# Shaping a minibinder against a DUF72 domain-containing protein

The starting design is a 78-residue minibinder that lays its first strand alongside a strand of the target, a DUF72 domain-containing protein from Pseudomonadota.

Target sequence: MLQRYATRLDAVEINSSFYRTHRASTYARWADSVPEDFRFSVKLPRSISHDARLQGTGPLLDSFLAQAGTLGARLGCLLLQLPPSAAFDARVAATFFAMLRRRWNGGVVCEPRHASWFLPQAQAVLSRHHIARCAAAPSPTAGPLY

Starting binder: MRLIYRYDGKLWIRITTDKKKKERISEVFDPDGNITRKLIFYISDDDKTAKVIKYIYDKNGKLLEKKEYENIPYFGSI

Binder M1, L3 and Y5 form backbone hydrogen bonds with target A137, A135 and R133. Binder R2 makes salt bridges to target E13 and E111, while binder R37 and K54 pair with target D10. Near the binder's tail, F75 rests against a largely hydrophobic patch.

All structures and effects described here come from calculation, with no experimental measurement. Each trial edits the template, meaning the best design so far, and is compared with it.

## 1. What does F75L do in the binder's tail loop?

Prediction: Affinity stays about the same, and the edit is not kept. Phenylalanine touches target V12, E13, I14, W30 and F40. Leucine retains all but E13, suggesting that an aliphatic side chain can serve this patch too.

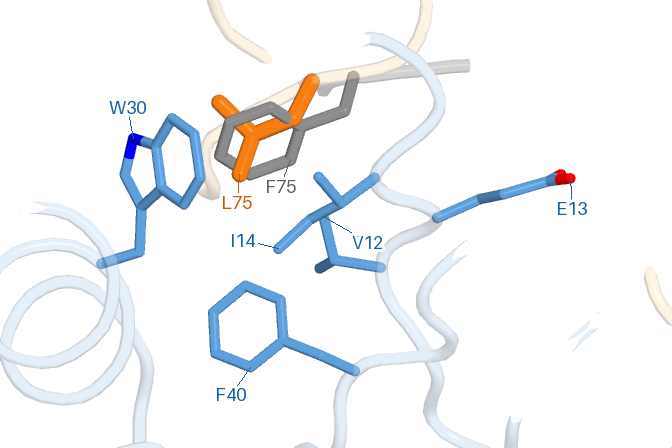
F75L near target V12, I14, W30 and F40, with the old side chain gray, the new one orange and target residues blue. The close-ups each come from a single predicted structure, whose polar contacts are dashed; the text goes by what most predictions agree on, which may be fewer bonds.

## 2. How does Y7P affect the loop after the first strand?

Prediction: The binder is predicted to bind more tightly, and this becomes the template. With tyrosine, the backbone hydrogen-bonds to target Q123 and S127, and the residue touches S127 and H130. Proline keeps the S127 bond and nestles against target H130, I131 and A132, perhaps because its compact ring suits the turn.

The binder also repositions, so the gain may not be purely local. Its L39 and F41 reach target L9 and its Y69 meets target R8, while its R24 loses a salt bridge to target E13.

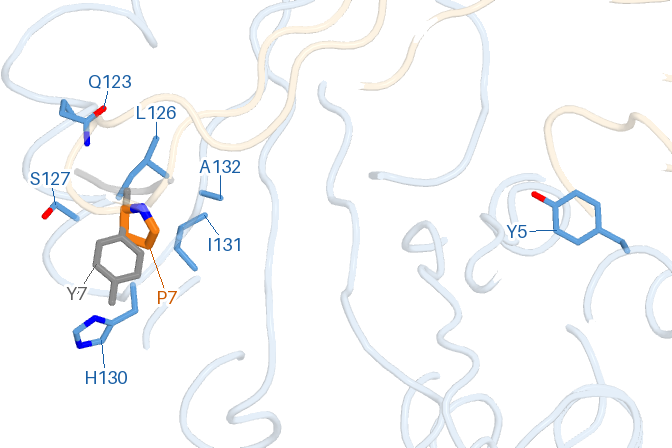
Y7P with target Q123, S127, H130, I131 and A132.

## 3. What does F75L do on this template?

Prediction: The calculation is indifferent, so F75 stays. It now lies against target M1, L2, Y5 and V12, and leucine reaches the same residues, although binder I72 loses touch with target Y5. Either hydrophobic side chain appears adequate.

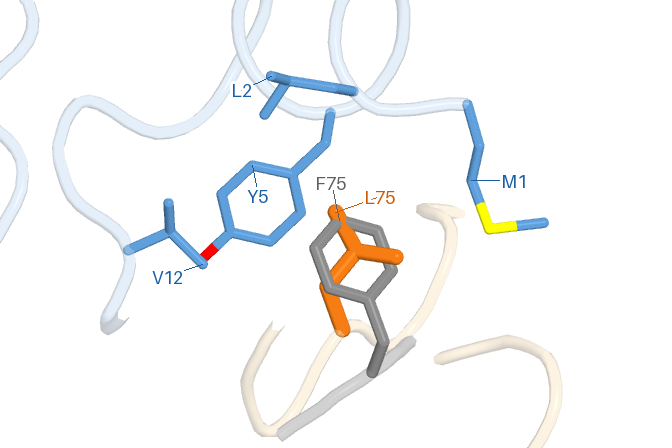
F75L with target M1, L2, Y5 and V12.

## 4. What follows from T36I in the fourth strand?

Prediction: No real change is expected, and the template stands. Neither threonine nor isoleucine engages the target consistently, so the added hydrophobicity has no evident partner.

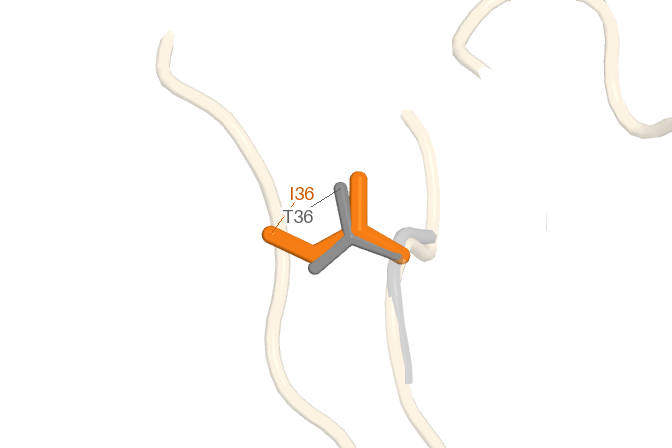
T36I, with no target residue close enough to draw.

## 5. How does S77E fare near the end of the chain?

Prediction: The predicted effect is negative, and the edit is dropped. Serine sits against target E13 and N15, whereas glutamate finds no lasting contact and the binder moves. A long acidic side chain may be hard to accommodate beside target E13.

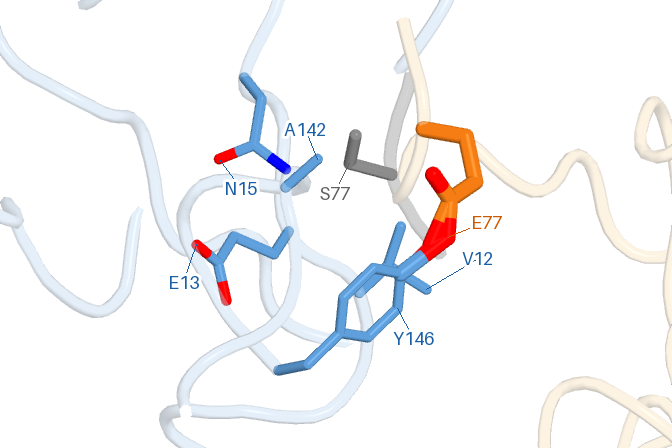
S77E with target E13, N15, A142 and Y146.

## 6. What comes of N71D in the tail loop?

Prediction: Computed affinity holds level, so N71 remains. Asparagine only grazes target R4, while the aspartate variant forms a backbone hydrogen bond to it. Binder F75 loses contact with target L2, which may offset that gain.

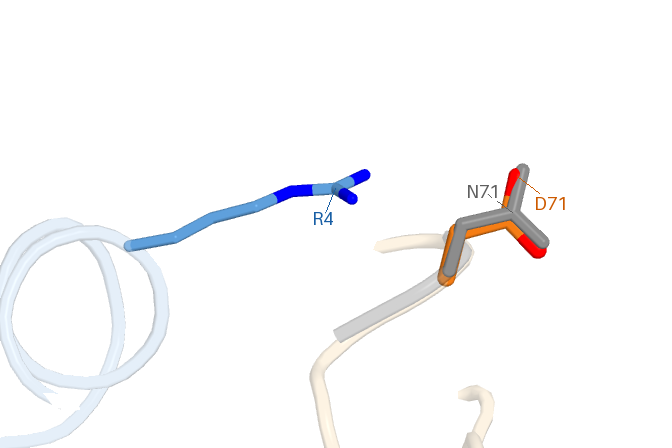
N71D beside target R4.

## 7. What is the effect of R24H in the third strand?

Prediction: Predicted affinity increases, and H24 joins the template. Neither arginine nor histidine holds a persistent contact with the target here, so the contacts do not explain the improvement.

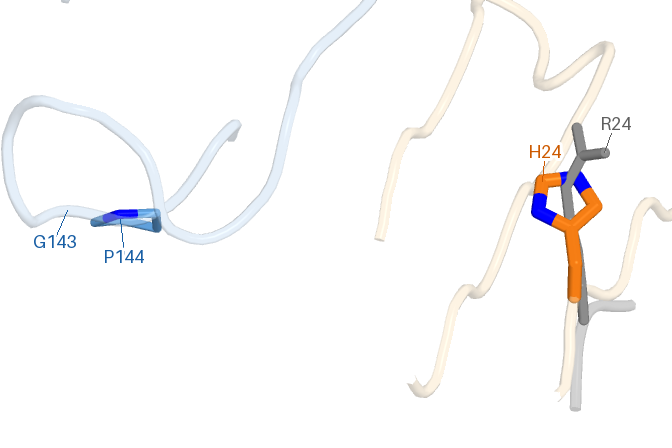
R24H with target G143 and P144.

## 8. What happens with R2K in the first strand?

Prediction: The edit is expected neither to help nor to hurt, and R2 stays. Arginine bridges target E13 and E111 and touches C134 and A136. Lysine keeps E111 and C134 but sits near the like charge of target R113. The binder resettles, with its R6 and P7 reaching target Y5, which may compensate.

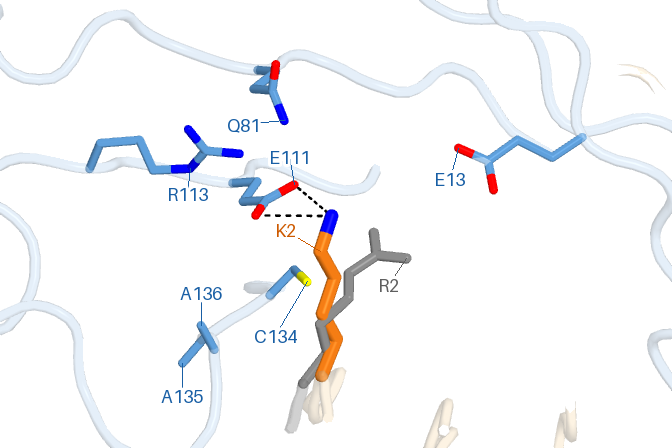
R2K with target E13, E111, R113, C134 and A136.

## 9. How does S77D compare with the template?

Prediction: The calculation has no clear preference, and serine is retained. Aspartate gives up serine's contact with target E13 and merely brushes N15 as the binder shifts. Since this shorter acid is tolerated, charge alone seems not to explain the glutamate result.

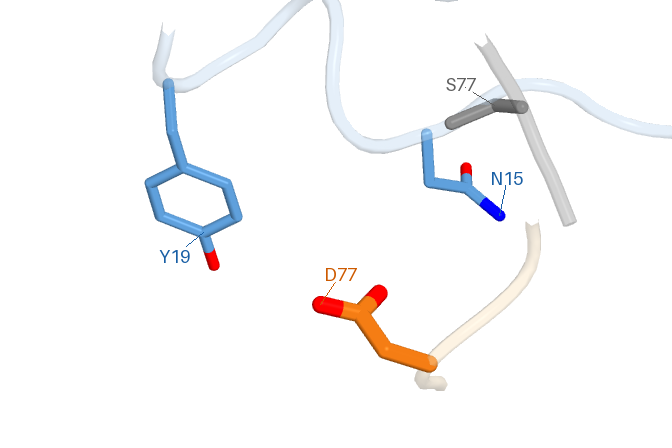
S77D with target N15 and Y19, the old binder overlaid on the new pose.

## 10. What does the loop charge reversal E70K do?

Prediction: Predicted binding is essentially unchanged, so the edit is set aside. Glutamate only skims target R4, and lysine has no regular partner. The binder adjusts its placement and trades contacts elsewhere, suggesting that this charge matters little.

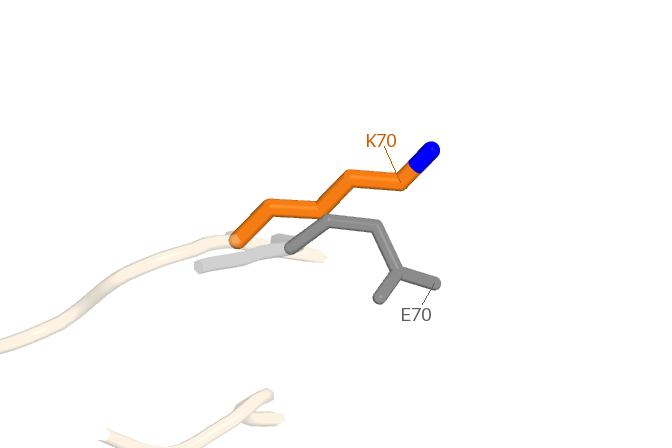
E70K, with the old binder overlaid on the new pose and no target residue close enough to draw.

## 11. How does I78L affect the last residue?

Prediction: The computed effect is neutral, and I78 stays. Isoleucine touches target V12, I14 and W30, while its backbone hydrogen-bonds to target E13, N15 and S16. Leucine preserves all this and adds target L2 and F40 without benefit, so either shape seems to fill the pocket well enough.

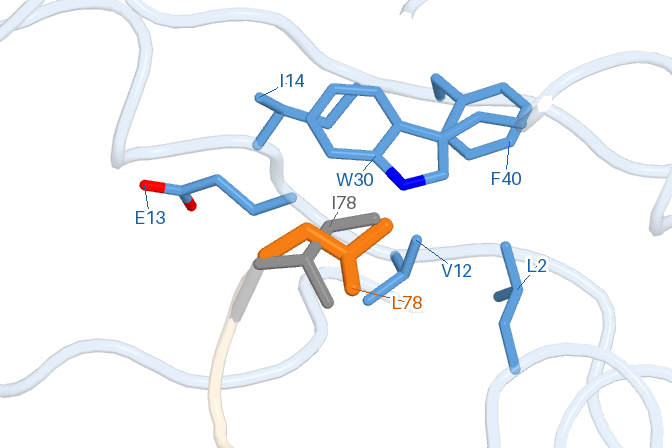
I78L with target L2, V12, I14, W30 and F40.

## 12. What results from R37S in the fourth strand?

Prediction: Expected affinity hardly moves, and the template keeps R37. The salt bridge to target D10 gives way to glancing contacts with target T7, R8 and L9. The binder shifts and picks up other contacts, including its P7 with target Y5, so this bridge appears dispensable.

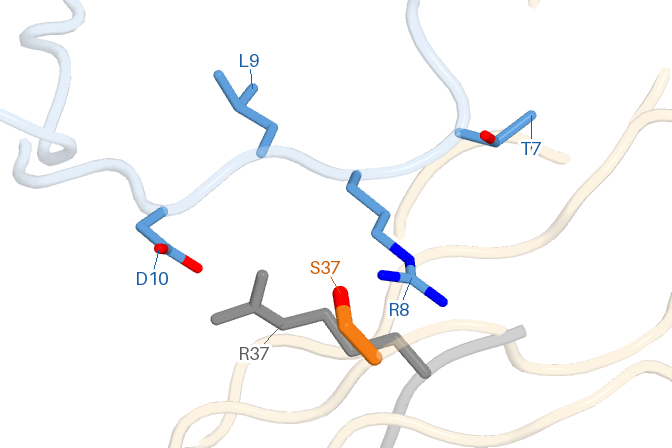
R37S with target T7, R8, L9 and D10.

## 13. How does F41I play out on the same strand?

Prediction: The edit is favored by the calculation and enters the template. Phenylalanine leans on target L9, whereas isoleucine meets target P144. Binder R2, I15 and H24 gain contacts with target P140, L145 and G143, respectively, though binder I72 and S77 lose some packing. The smaller, branched side chain plausibly lets this target loop settle against the binder's sheet.

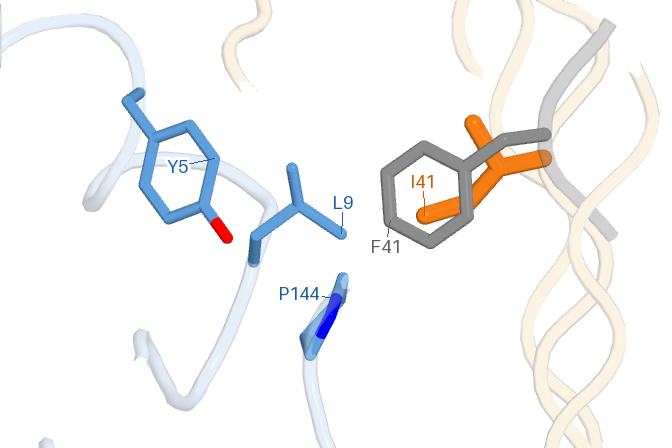
F41I with target Y5, L9 and P144.

## 14. What does I72V change in the tail loop?

Prediction: Modelled affinity is much the same, and I72 remains. Both side chains lie against target R8, so isoleucine's extra carbon seems unnecessary.

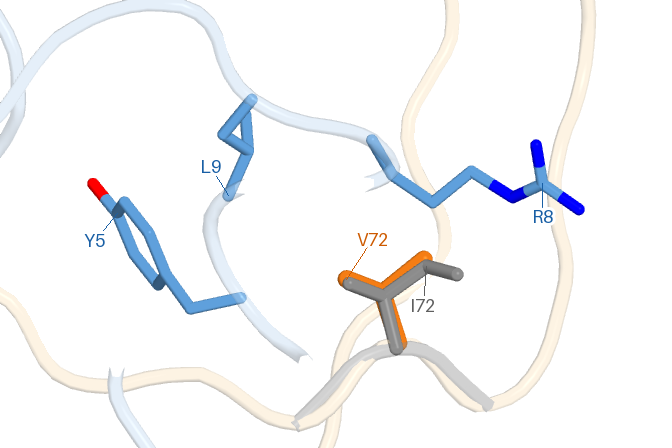
I72V with target Y5, R8 and L9.

## 15. What follows from W12M in the second strand?

Prediction: The binder is expected to bind about as well, and the edit is not adopted. Tryptophan touches target A132 and methionine makes no stable contact, suggesting that this interaction contributes little.

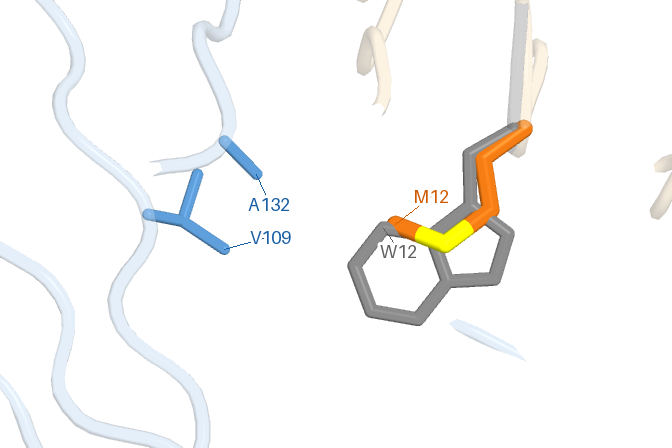
W12M with target V109 and A132.

## 16. And what about W12F?

Prediction: The predicted effect is negligible, so W12 stays. Phenylalanine also loses target A132. Apparently neither tryptophan's bulk nor an aromatic ring is needed here.

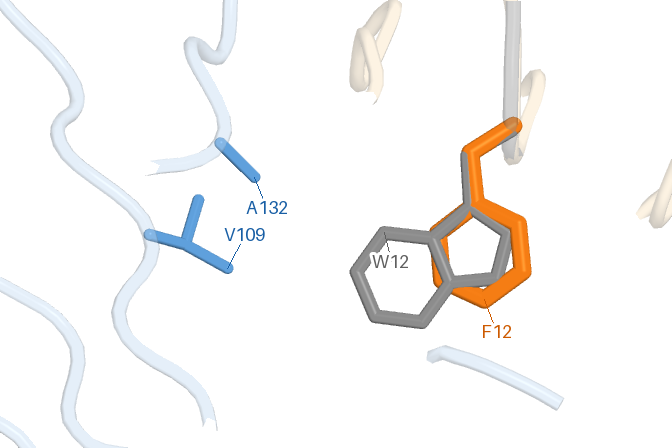
W12F with target V109 and A132.

## 17. How does Y74N affect the tail loop?

Prediction: The binder is predicted to bind more weakly, and Y74 is retained. Tyrosine lies against target Y5, L9 and P144, while the small, polar asparagine holds none of them. The binder moves, and its contacts with target P140, G143 and L145 disappear. The ring may help hold that loop alongside the target's first helix.

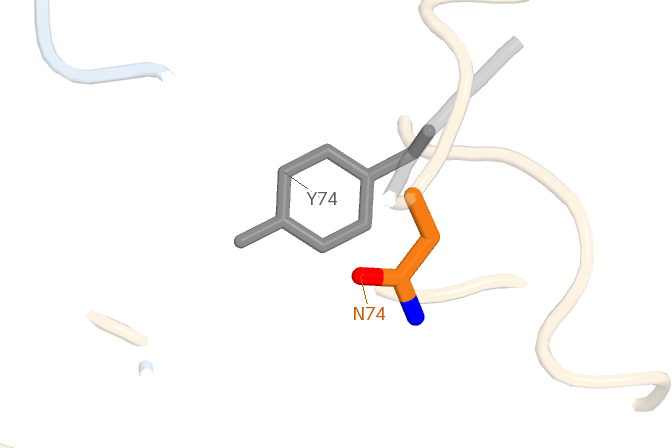
Y74N, with the old binder overlaid on the new pose and no target residue close enough to draw.

## 18. What does F75G do next door?

Prediction: Predicted affinity decreases sharply, and the edit is discarded. Glycine loses phenylalanine's contacts with target M1, L2, Y5 and V12. The binder shifts, also losing contacts with target A132, P140 and L145. Because leucine is tolerated, the likely need is hydrophobic bulk, though glycine's flexibility may add to the cost.

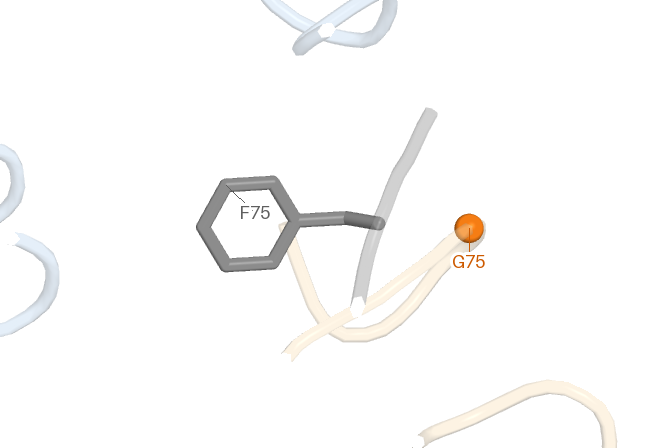
F75G, with the old binder overlaid on the new pose and no target residue close enough to draw.

## What does this target want from a binder?

The best design carries Y7P+R24H+F41I. It is predicted to bind far more tightly than the starting design, and its interface is modelled with confidence.

Final binder: MRLIYRPDGKLWIRITTDKKKKEHISEVFDPDGNITRKLIIYISDDDKTAKVIKYIYDKNGKLLEKKEYENIPYFGSI

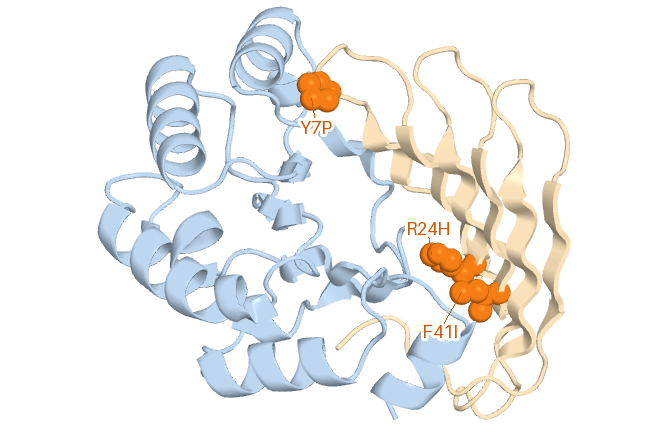
The final complex, with the target pale blue, the binder pale orange and the side chains changed from the start as orange spheres.

The predictions favor backbone pairing with target R133, A135 and A137, supported by a hydrophobic binder tail. In that tail, they favor tyrosine at 74 against target Y5, L9 and P144, phenylalanine or leucine at 75, and isoleucine or leucine at 78 against target V12, I14 and W30.

Elsewhere on the binder, they favor proline at 7 beside target H130 to A132, isoleucine at 41 against target P144, and histidine at 24, which touches target G143 and P144 in the final model. Arginine and lysine serve equally at binder position 2, facing target E111, and binder positions 12, 36, 37 and 70 to 72 tolerate the edits tried.

The calculation disfavors glutamate at binder position 77, asparagine at 74 and, above all, loss of the hydrophobic side chain at 75.